The target is a hemerythrin domain-containing protein from Amaricoccus sp.

Target sequence: MPVRRLDHQGAGATSIERLDEVSSEALIGLALAQHAAFRETLPRLIGLAREVEATTPDRADAPRGIADLLAELAASQEEHMLREEYCIFPLMQDGPSPRLSAGIAVMSAEHDDNIQFLMRMAQLSGGYRAPAGASEIWVALCIGLERLADDLVAHIYAEERVLFPRYAQQA

Starting binder sequence: SEIMERLYEEAKRIIEKKLEEVRGSDDPDEVKRIFDELLEKLHDEYEKEIGPALIPVLMFEIIPLVMKALKIYAGWLAERRR

Here is the predicted structure of the unmutated complex.
Amino acid sequence: MPVRRLDHQGAGATSIERLDEVSSEALIGLALAQHAAFRETLPRLIGLAREVEATTPDRADAPRGIADLLAELAASQEEHMLREEYCIFPLMQDGPSPRLSAGIAVMSAEHDDNIQFLMRMAQLSGGYRAPAGASEIWVALCIGLERLADDLVAHIYAEERVLFPRYAQQA
Amino acid sequence: SEIMERLYEEAKRIIEKKLEEVRGSDDPDEVKRIFDELLEKLHDEYEKEIGPALIPVLMFEIIPLVMKALKIYAGWLAERRR
Repeated sequence: MPVRRLDHQGAGATSIERLDEVSSEALIGLALAQHAAFRETLPRLIGLAREVEATTPDRADAPRGIADLLAELAASQEEHMLREEYCIFPLMQDGPSPRLSAGIAVMSAEHDDNIQFLMRMAQLSGGYRAPAGASEIWVALCIGLERLADDLVAHIYAEERVLFPRYAQQA
Repeated sequence: SEIMERLYEEAKRIIEKKLEEVRGSDDPDEVKRIFDELLEKLHDEYEKEIGPALIPVLMFEIIPLVMKALKIYAGWLAERRR
């Protein structure tokens, strides 16, 4: 589901609806905390995914390709986060500008790419559900993948639907 | 922009040199930390030269160079571990 379609209700949506009342400074602080969490979580999940793949060579329902997909997401997300941290958030301190609008457009395109990664992750993990009899590490991977997906969607929503619109070039 | 192009090319050379310095490392977490520190150093040094208004512009272009270096290192590490 595209980020632009995530303005509806749910546990994450309840938190998201209240974000309209939060200052841009506070939203940037939240985003930086979320960036730190992604940097901690992604390497751990890649390791789990590789271990699951290594210990399930003969399982047809194993989540093959998840580790490589997560590594691609981690690299893409790191470049994205660095650009927000070094470029986008600093530019926001000066208010709307054509340079900021151009940078935001790049960030939005990267968010769309991240949603595609999450859709592939859900498909490869069988909807984040380990099968009956799955090892403990396989169960842990699925729980972690679902949490990662929820956290990334909430992060993207906060930026796309709340923070970034505040800096759109309006008349 | 003549200054911006010069700094970009300087950053590129520095990043390439650092990549060769870490080539033999078997510690990807340390390599990532090294490049994070380099990025911060380049930001701080170049901000002194071009100011806070322009440094985001330059960093937008430098960050992909660091990501490319990290990808190259990861490829070398993977090849050594086969």

All structures and binding effects described here are computed predictions that have not been tested by experiment.

## Round 1

Q: The starting binder is the first template. Its E40, in helix 2, grazes target Y86, while M59, in helix 3, rests against that tyrosine. What does E40→I + M59→V do?

A: The design ranks far worse, with no reliable bound structure. Valine is shorter than methionine and may fail to reach the ring, but either mutation could be responsible.

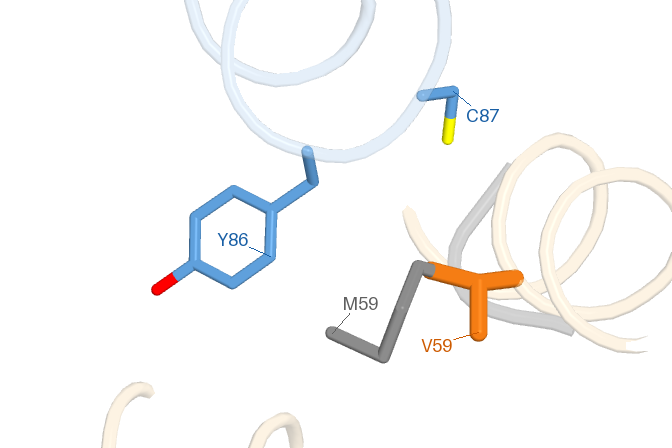
M59→V is shown near target Y86 and C87, with the old side chain gray, the new one orange and target residues blue. Throughout, dashed lines are the polar contacts of just the one model drawn; the description keeps to bonds found in a majority of the models.

## Round 2

Q: Binder F60, in helix 3, contacts target R83, C87, V106 and M107, and forms a backbone hydrogen bond with R83. How does F60→Y fare?

A: Predicted affinity decreases. Tyrosine keeps the hydrogen bond and the packing against R83 and C87, but loses V106 and M107. Those nonpolar side chains probably suit a plain ring better than one tipped with a hydroxyl.

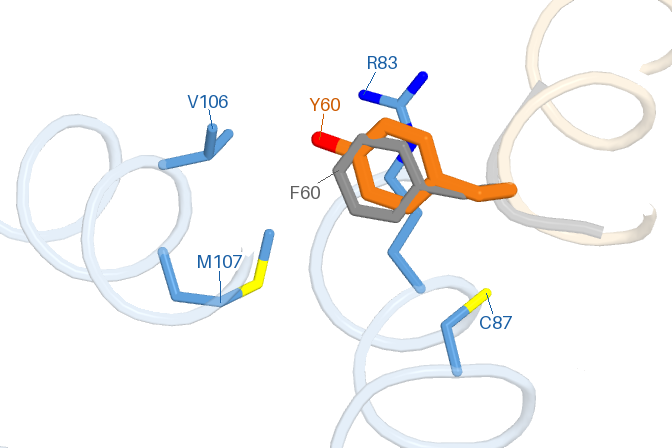
F60→Y is shown among target R83, C87, V106 and M107.

## Round 3

Q: Binder M59 leans on target Y86, and I63, a helical turn away, lies against target L82, R83 and Y86. What follows from M59→I + I63→E?

A: The pair ranks far worse, and its position on the target is uncertain. Burying a carboxylate against leucine and tyrosine is probably costly even with an arginine nearby, though the branched isoleucine at 59 may also contribute.

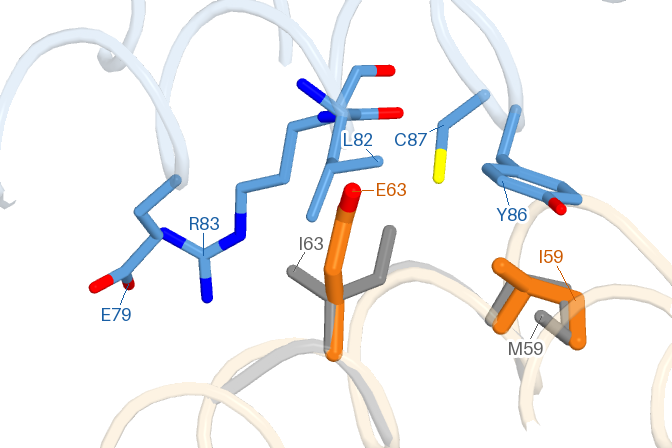
M59→I + I63→E is laid onto the template's pose near target L82, R83 and Y86.

## Round 4

Q: Binder M67, farther along helix 3, touches target E78 and E79. What happens with the positively charged substitution M67→R?

A: Predicted affinity decreases sharply. No dependable complex emerges, so there is no salt bridge to inspect. Opposite charges nearby are evidently not enough in this template, and the contacts do not reveal why.

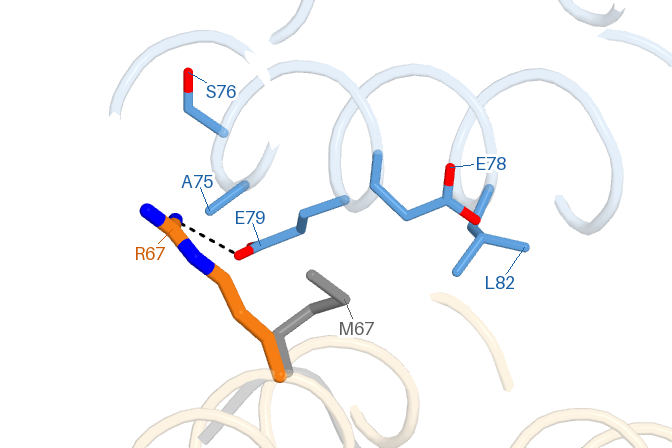
M67→R is shown near target A75, E78, E79 and L82.

## Round 5

Q: Lysine offers a smaller charged group than arginine. How does M67→K affect the same contact with target E78 and E79?

A: It too ranks far worse, without a trustworthy binding mode. In this template, methionine's packing along the glutamate side chains may be worth more than an added charge.

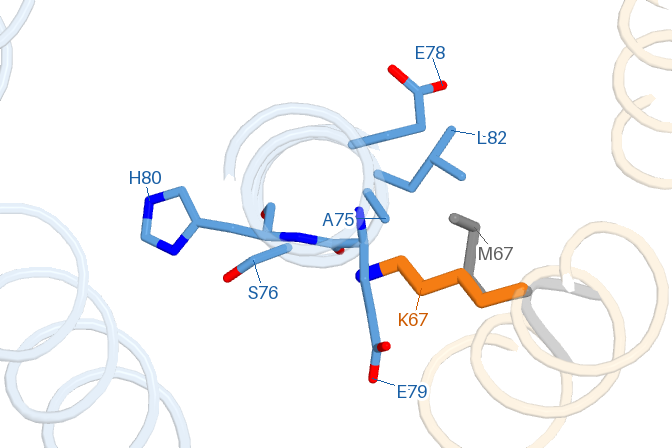
M67→K is laid onto the template's pose near target E78, E79 and L82.

## Round 6

Q: Binder P56, early in helix 3, sits against target C87 and L91, while M67 meets target E78 and E79. What about P56→E + M67→I?

A: A large decrease in predicted affinity follows, and the binder finds no convincing placement. Glutamate would bring charge to a nonpolar patch, and isoleucine has less reach than methionine. Their effects cannot be separated.

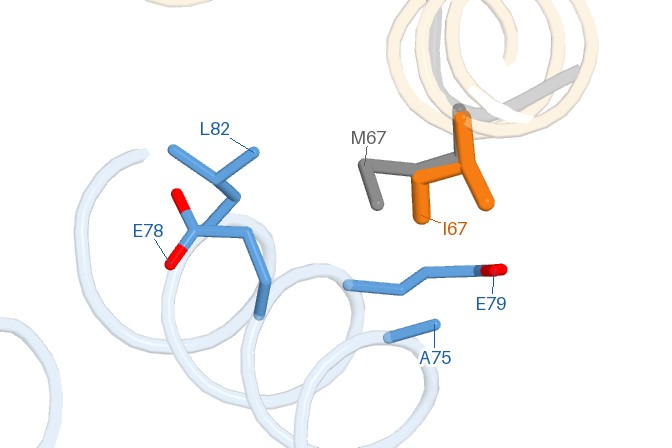
M67→I is laid onto the template's pose near target E78, E79 and L82.

## Round 7

Q: Binder P64 lies within helix 3, against target R83. What is the effect of P64→E?

A: The variant ranks far worse and has no well-defined bound arrangement. Glutamate could in principle pair with R83, but it would also approach the negative target E79. Proline may additionally bend the helix in a way that fits this surface.

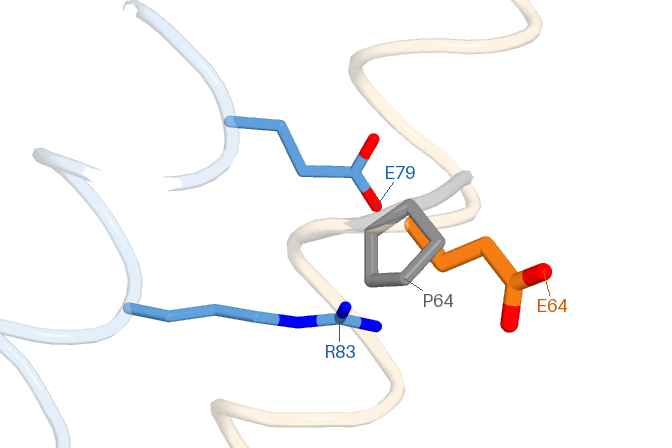
P64→E is shown beside target E79 and R83.

## Round 8

Q: Binder L39, in helix 2, touches target L82 and Y86, as does I63, which also meets target R83. Where does L39→W + I63→M rank?

A: It ranks far worse, and the modelled complex is unreliable. Both replacements are hydrophobic, so shape is a plausible problem: tryptophan may crowd the site, or methionine may fill it less snugly than isoleucine.

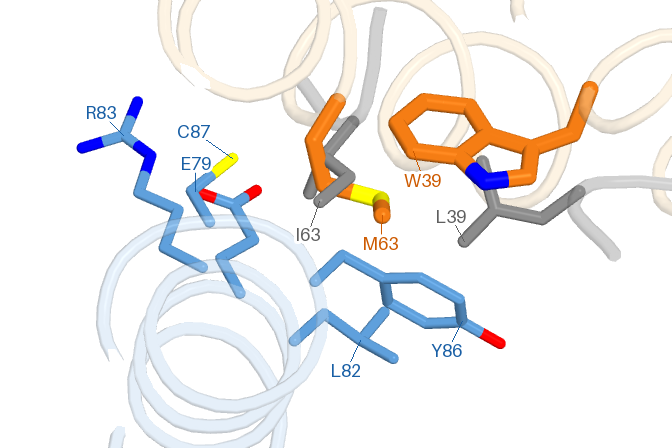
L39→W + I63→M is shown near target L82, R83 and Y86.

## Round 9

Q: What does L39→Q alone do where the binder's leucine meets target L82 and Y86?

A: Predicted affinity decreases steeply, leaving no credible docked structure. Glutamine is close to leucine in size but polar. Together with the previous round, this suggests that the site prefers a medium-sized nonpolar side chain.

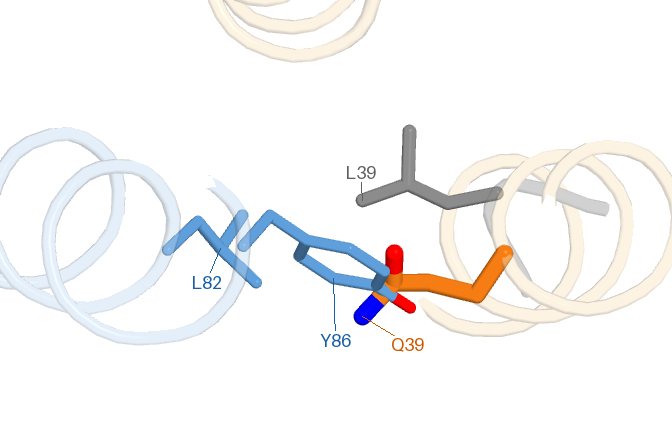
L39→Q is laid onto the template's pose beside target L82 and Y86.

## Round 10

Q: Neither binder K17, in helix 1, nor K71, in helix 3, has a lasting contact with the target. What comes of K17→E + K71→R?

A: The design ranks better and becomes the template. Neither new residue touches the target consistently, so contacts do not explain the gain. An effect on the binder's fold or overall charge is possible, and neither mutation can be credited alone.

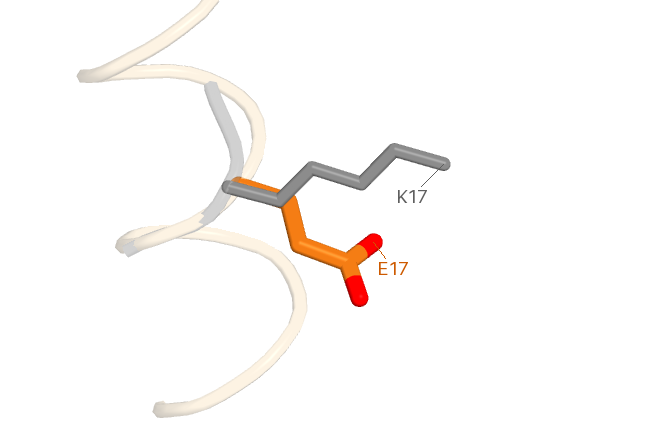
K17→E is shown with no target residue close enough to draw.

## Round 11

Q: In the template carrying E17 and R71, binder M67 still lies against target E78 and E79. How does M67→R fare here?

A: Once more it ranks far worse, with no secure placement on the target. The mutations from round 10 do not suffice to accommodate arginine at this position.

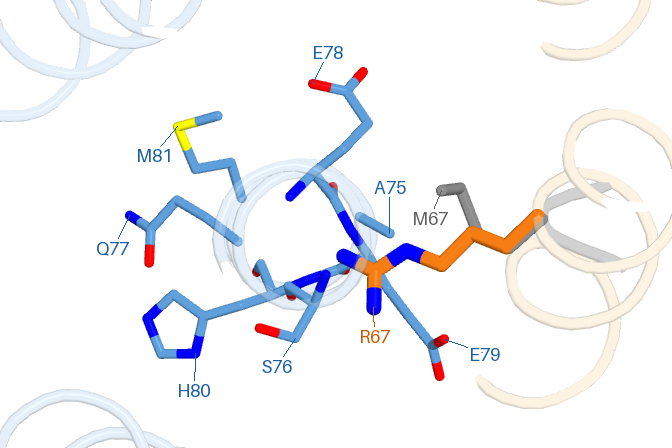
M67→R is laid onto the template's pose near target A75, E78 and E79.

## Round 12

Q: Binder L54, near the beginning of helix 3, makes no persistent target contact. What does L54→E change?

A: Predicted affinity increases, and E54 joins the template. The glutamate forms a salt bridge with target R99, which binder V57 already touches. The likely benefit is an added charge pair at the rim of the interface, with no target packing sacrificed.

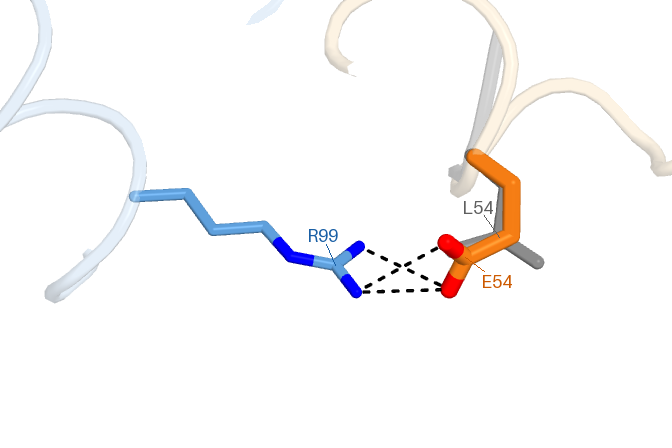
L54→E is shown beside target R99.

## Round 13

Q: Binder F60 nestles among target R83, C87, V106 and M107, and in this template P64 touches target E79 and R83. What results from F60→E + P64→D?

A: The combination ranks far worse. D64 forms a salt bridge with R83 but sits near the like-charged E79, while E60 only brushes target R83, C87 and R99. Binder E40 gains a backbone hydrogen bond with target Y86, but binder E54 loses its salt bridge. The new polar contacts probably cannot replace the ring's packing, although both positions have already proved sensitive individually.

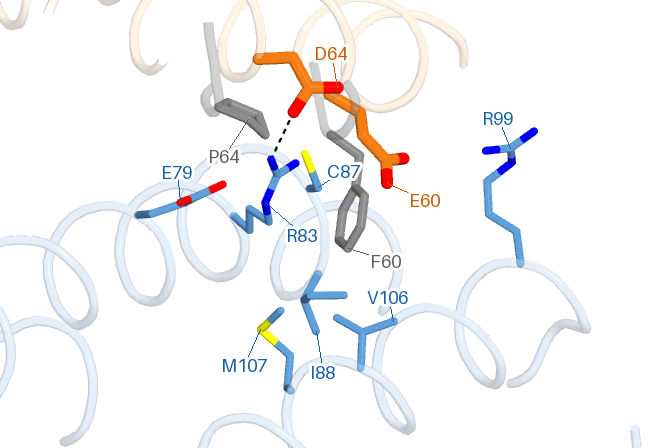
F60→E + P64→D is shown near target E79, R83, C87, V106 and M107.

## Round 14

Q: With E54 in the template, binder M67 continues to touch target E78 and E79. What is the outcome of M67→R now?

A: It ranks worse, though less dramatically than before. Arginine rests against E79 without forming a salt bridge and gives up E78, while binder L39 loses contact with target Y86. Packing appears to be lost without a charge pair to compensate.

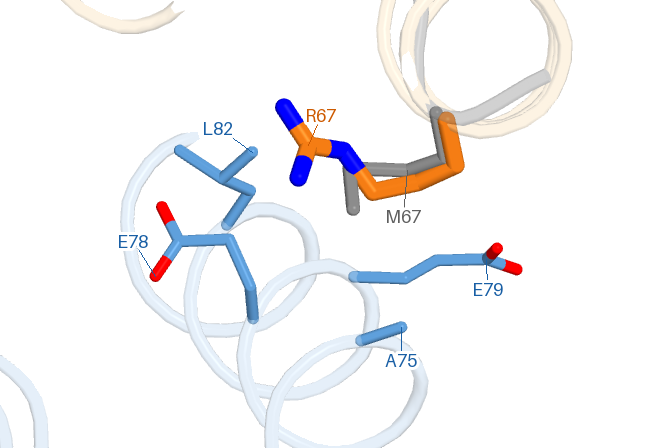
M67→R is shown beside target A75, E78, E79 and L82.

## Round 15

Q: Binder S25 lies in a loop with no steady target contact, and M67 meets target E78 and E79. How does S25→D + M67→R compare with the template?

A: Predicted affinity increases, and both mutations are carried forward. R67 now forms a salt bridge with E79. Binder L70 gains packing against target A75 and E78, and binder E40 makes a backbone hydrogen bond with target Y86.

Since M67→R alone ranks worse on the same template, D25 makes the difference in this pairing, although it stays clear of the target. It may subtly change how the helices sit, but S25→D is never tried alone.

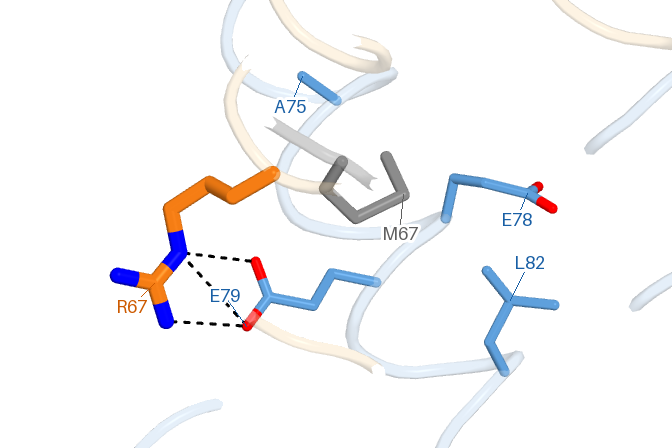
M67→R is shown near target A75, E78, E79 and L82.

## Round 16

Q: Binder R67 pairs with target E79, and binder A78, late in helix 3, has a backbone hydrogen bond with target R50. What does R67→M + A78→E do?

A: The design ranks about the same, so the template stays. M67 lies against target E78 and E79 again, and the binder's new E78 has no stable target contact. The hydrogen bond between binder E40 and target Y86 disappears, as do the contacts of binder F60 with target G103 and binder L70 with target A75. Methionine's packing may offset these losses, which suggests that arginine is not essential here.

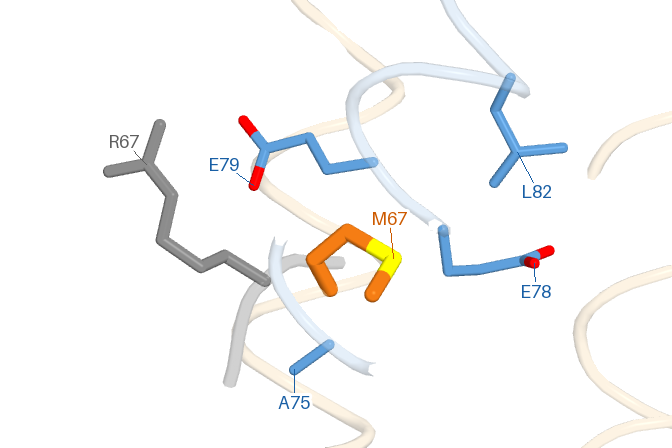
R67→M is shown beside target A75, E78, E79 and L82.

## The final design

The best design is the template from round 15, carrying K17→E + S25→D + L54→E + M67→R + K71→R. It ranks far better than the start, and its interface is predicted with confidence.

Final binder sequence: SEIMERLYEEAKRIIEEKLEEVRGDDDPDEVKRIFDELLEKLHDEYEKEIGPAEIPVLMFEIIPLVRKALRIYAGWLAERRR

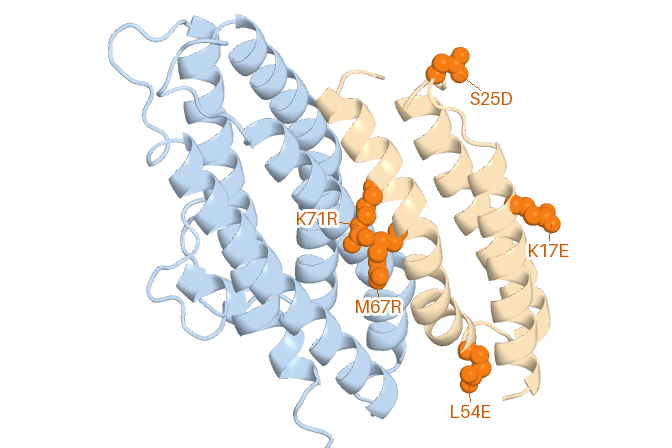
The whole final complex is shown with the target pale blue, the binder pale orange and side chains that differ from the start as orange spheres.

## What this target wants

The predictions favor a closely fitted, largely nonpolar core. Binder L39, H43, M59 and I63 gather around target Y86, with L39 and I63 also covering target L82. Phenylalanine at binder position 60 reaches target V106 and M107, while binder P56 meets target C87, P90 and L91, and binder P64 meets target R83. Evidence for keeping L39, F60 and P64 comes from single mutations, whereas P56, M59 and I63 are changed only in combinations.

Charge pairs are favored around this core: binder E54 with target R99, binder K32 with target E78 and, in a suitable background, binder R67 with target E79. Methionine also serves at 67, and arginine ranks better there only alongside binder D25. Beyond it, binder L70, A74 and L77 extend the packing toward target A75, A71 and I46, though these binder positions are never varied.

The predictions argue against polar or much bulkier replacements in the core, an acid in place of binder P64, and trading established packing for a charge simply because an opposite charge lies nearby.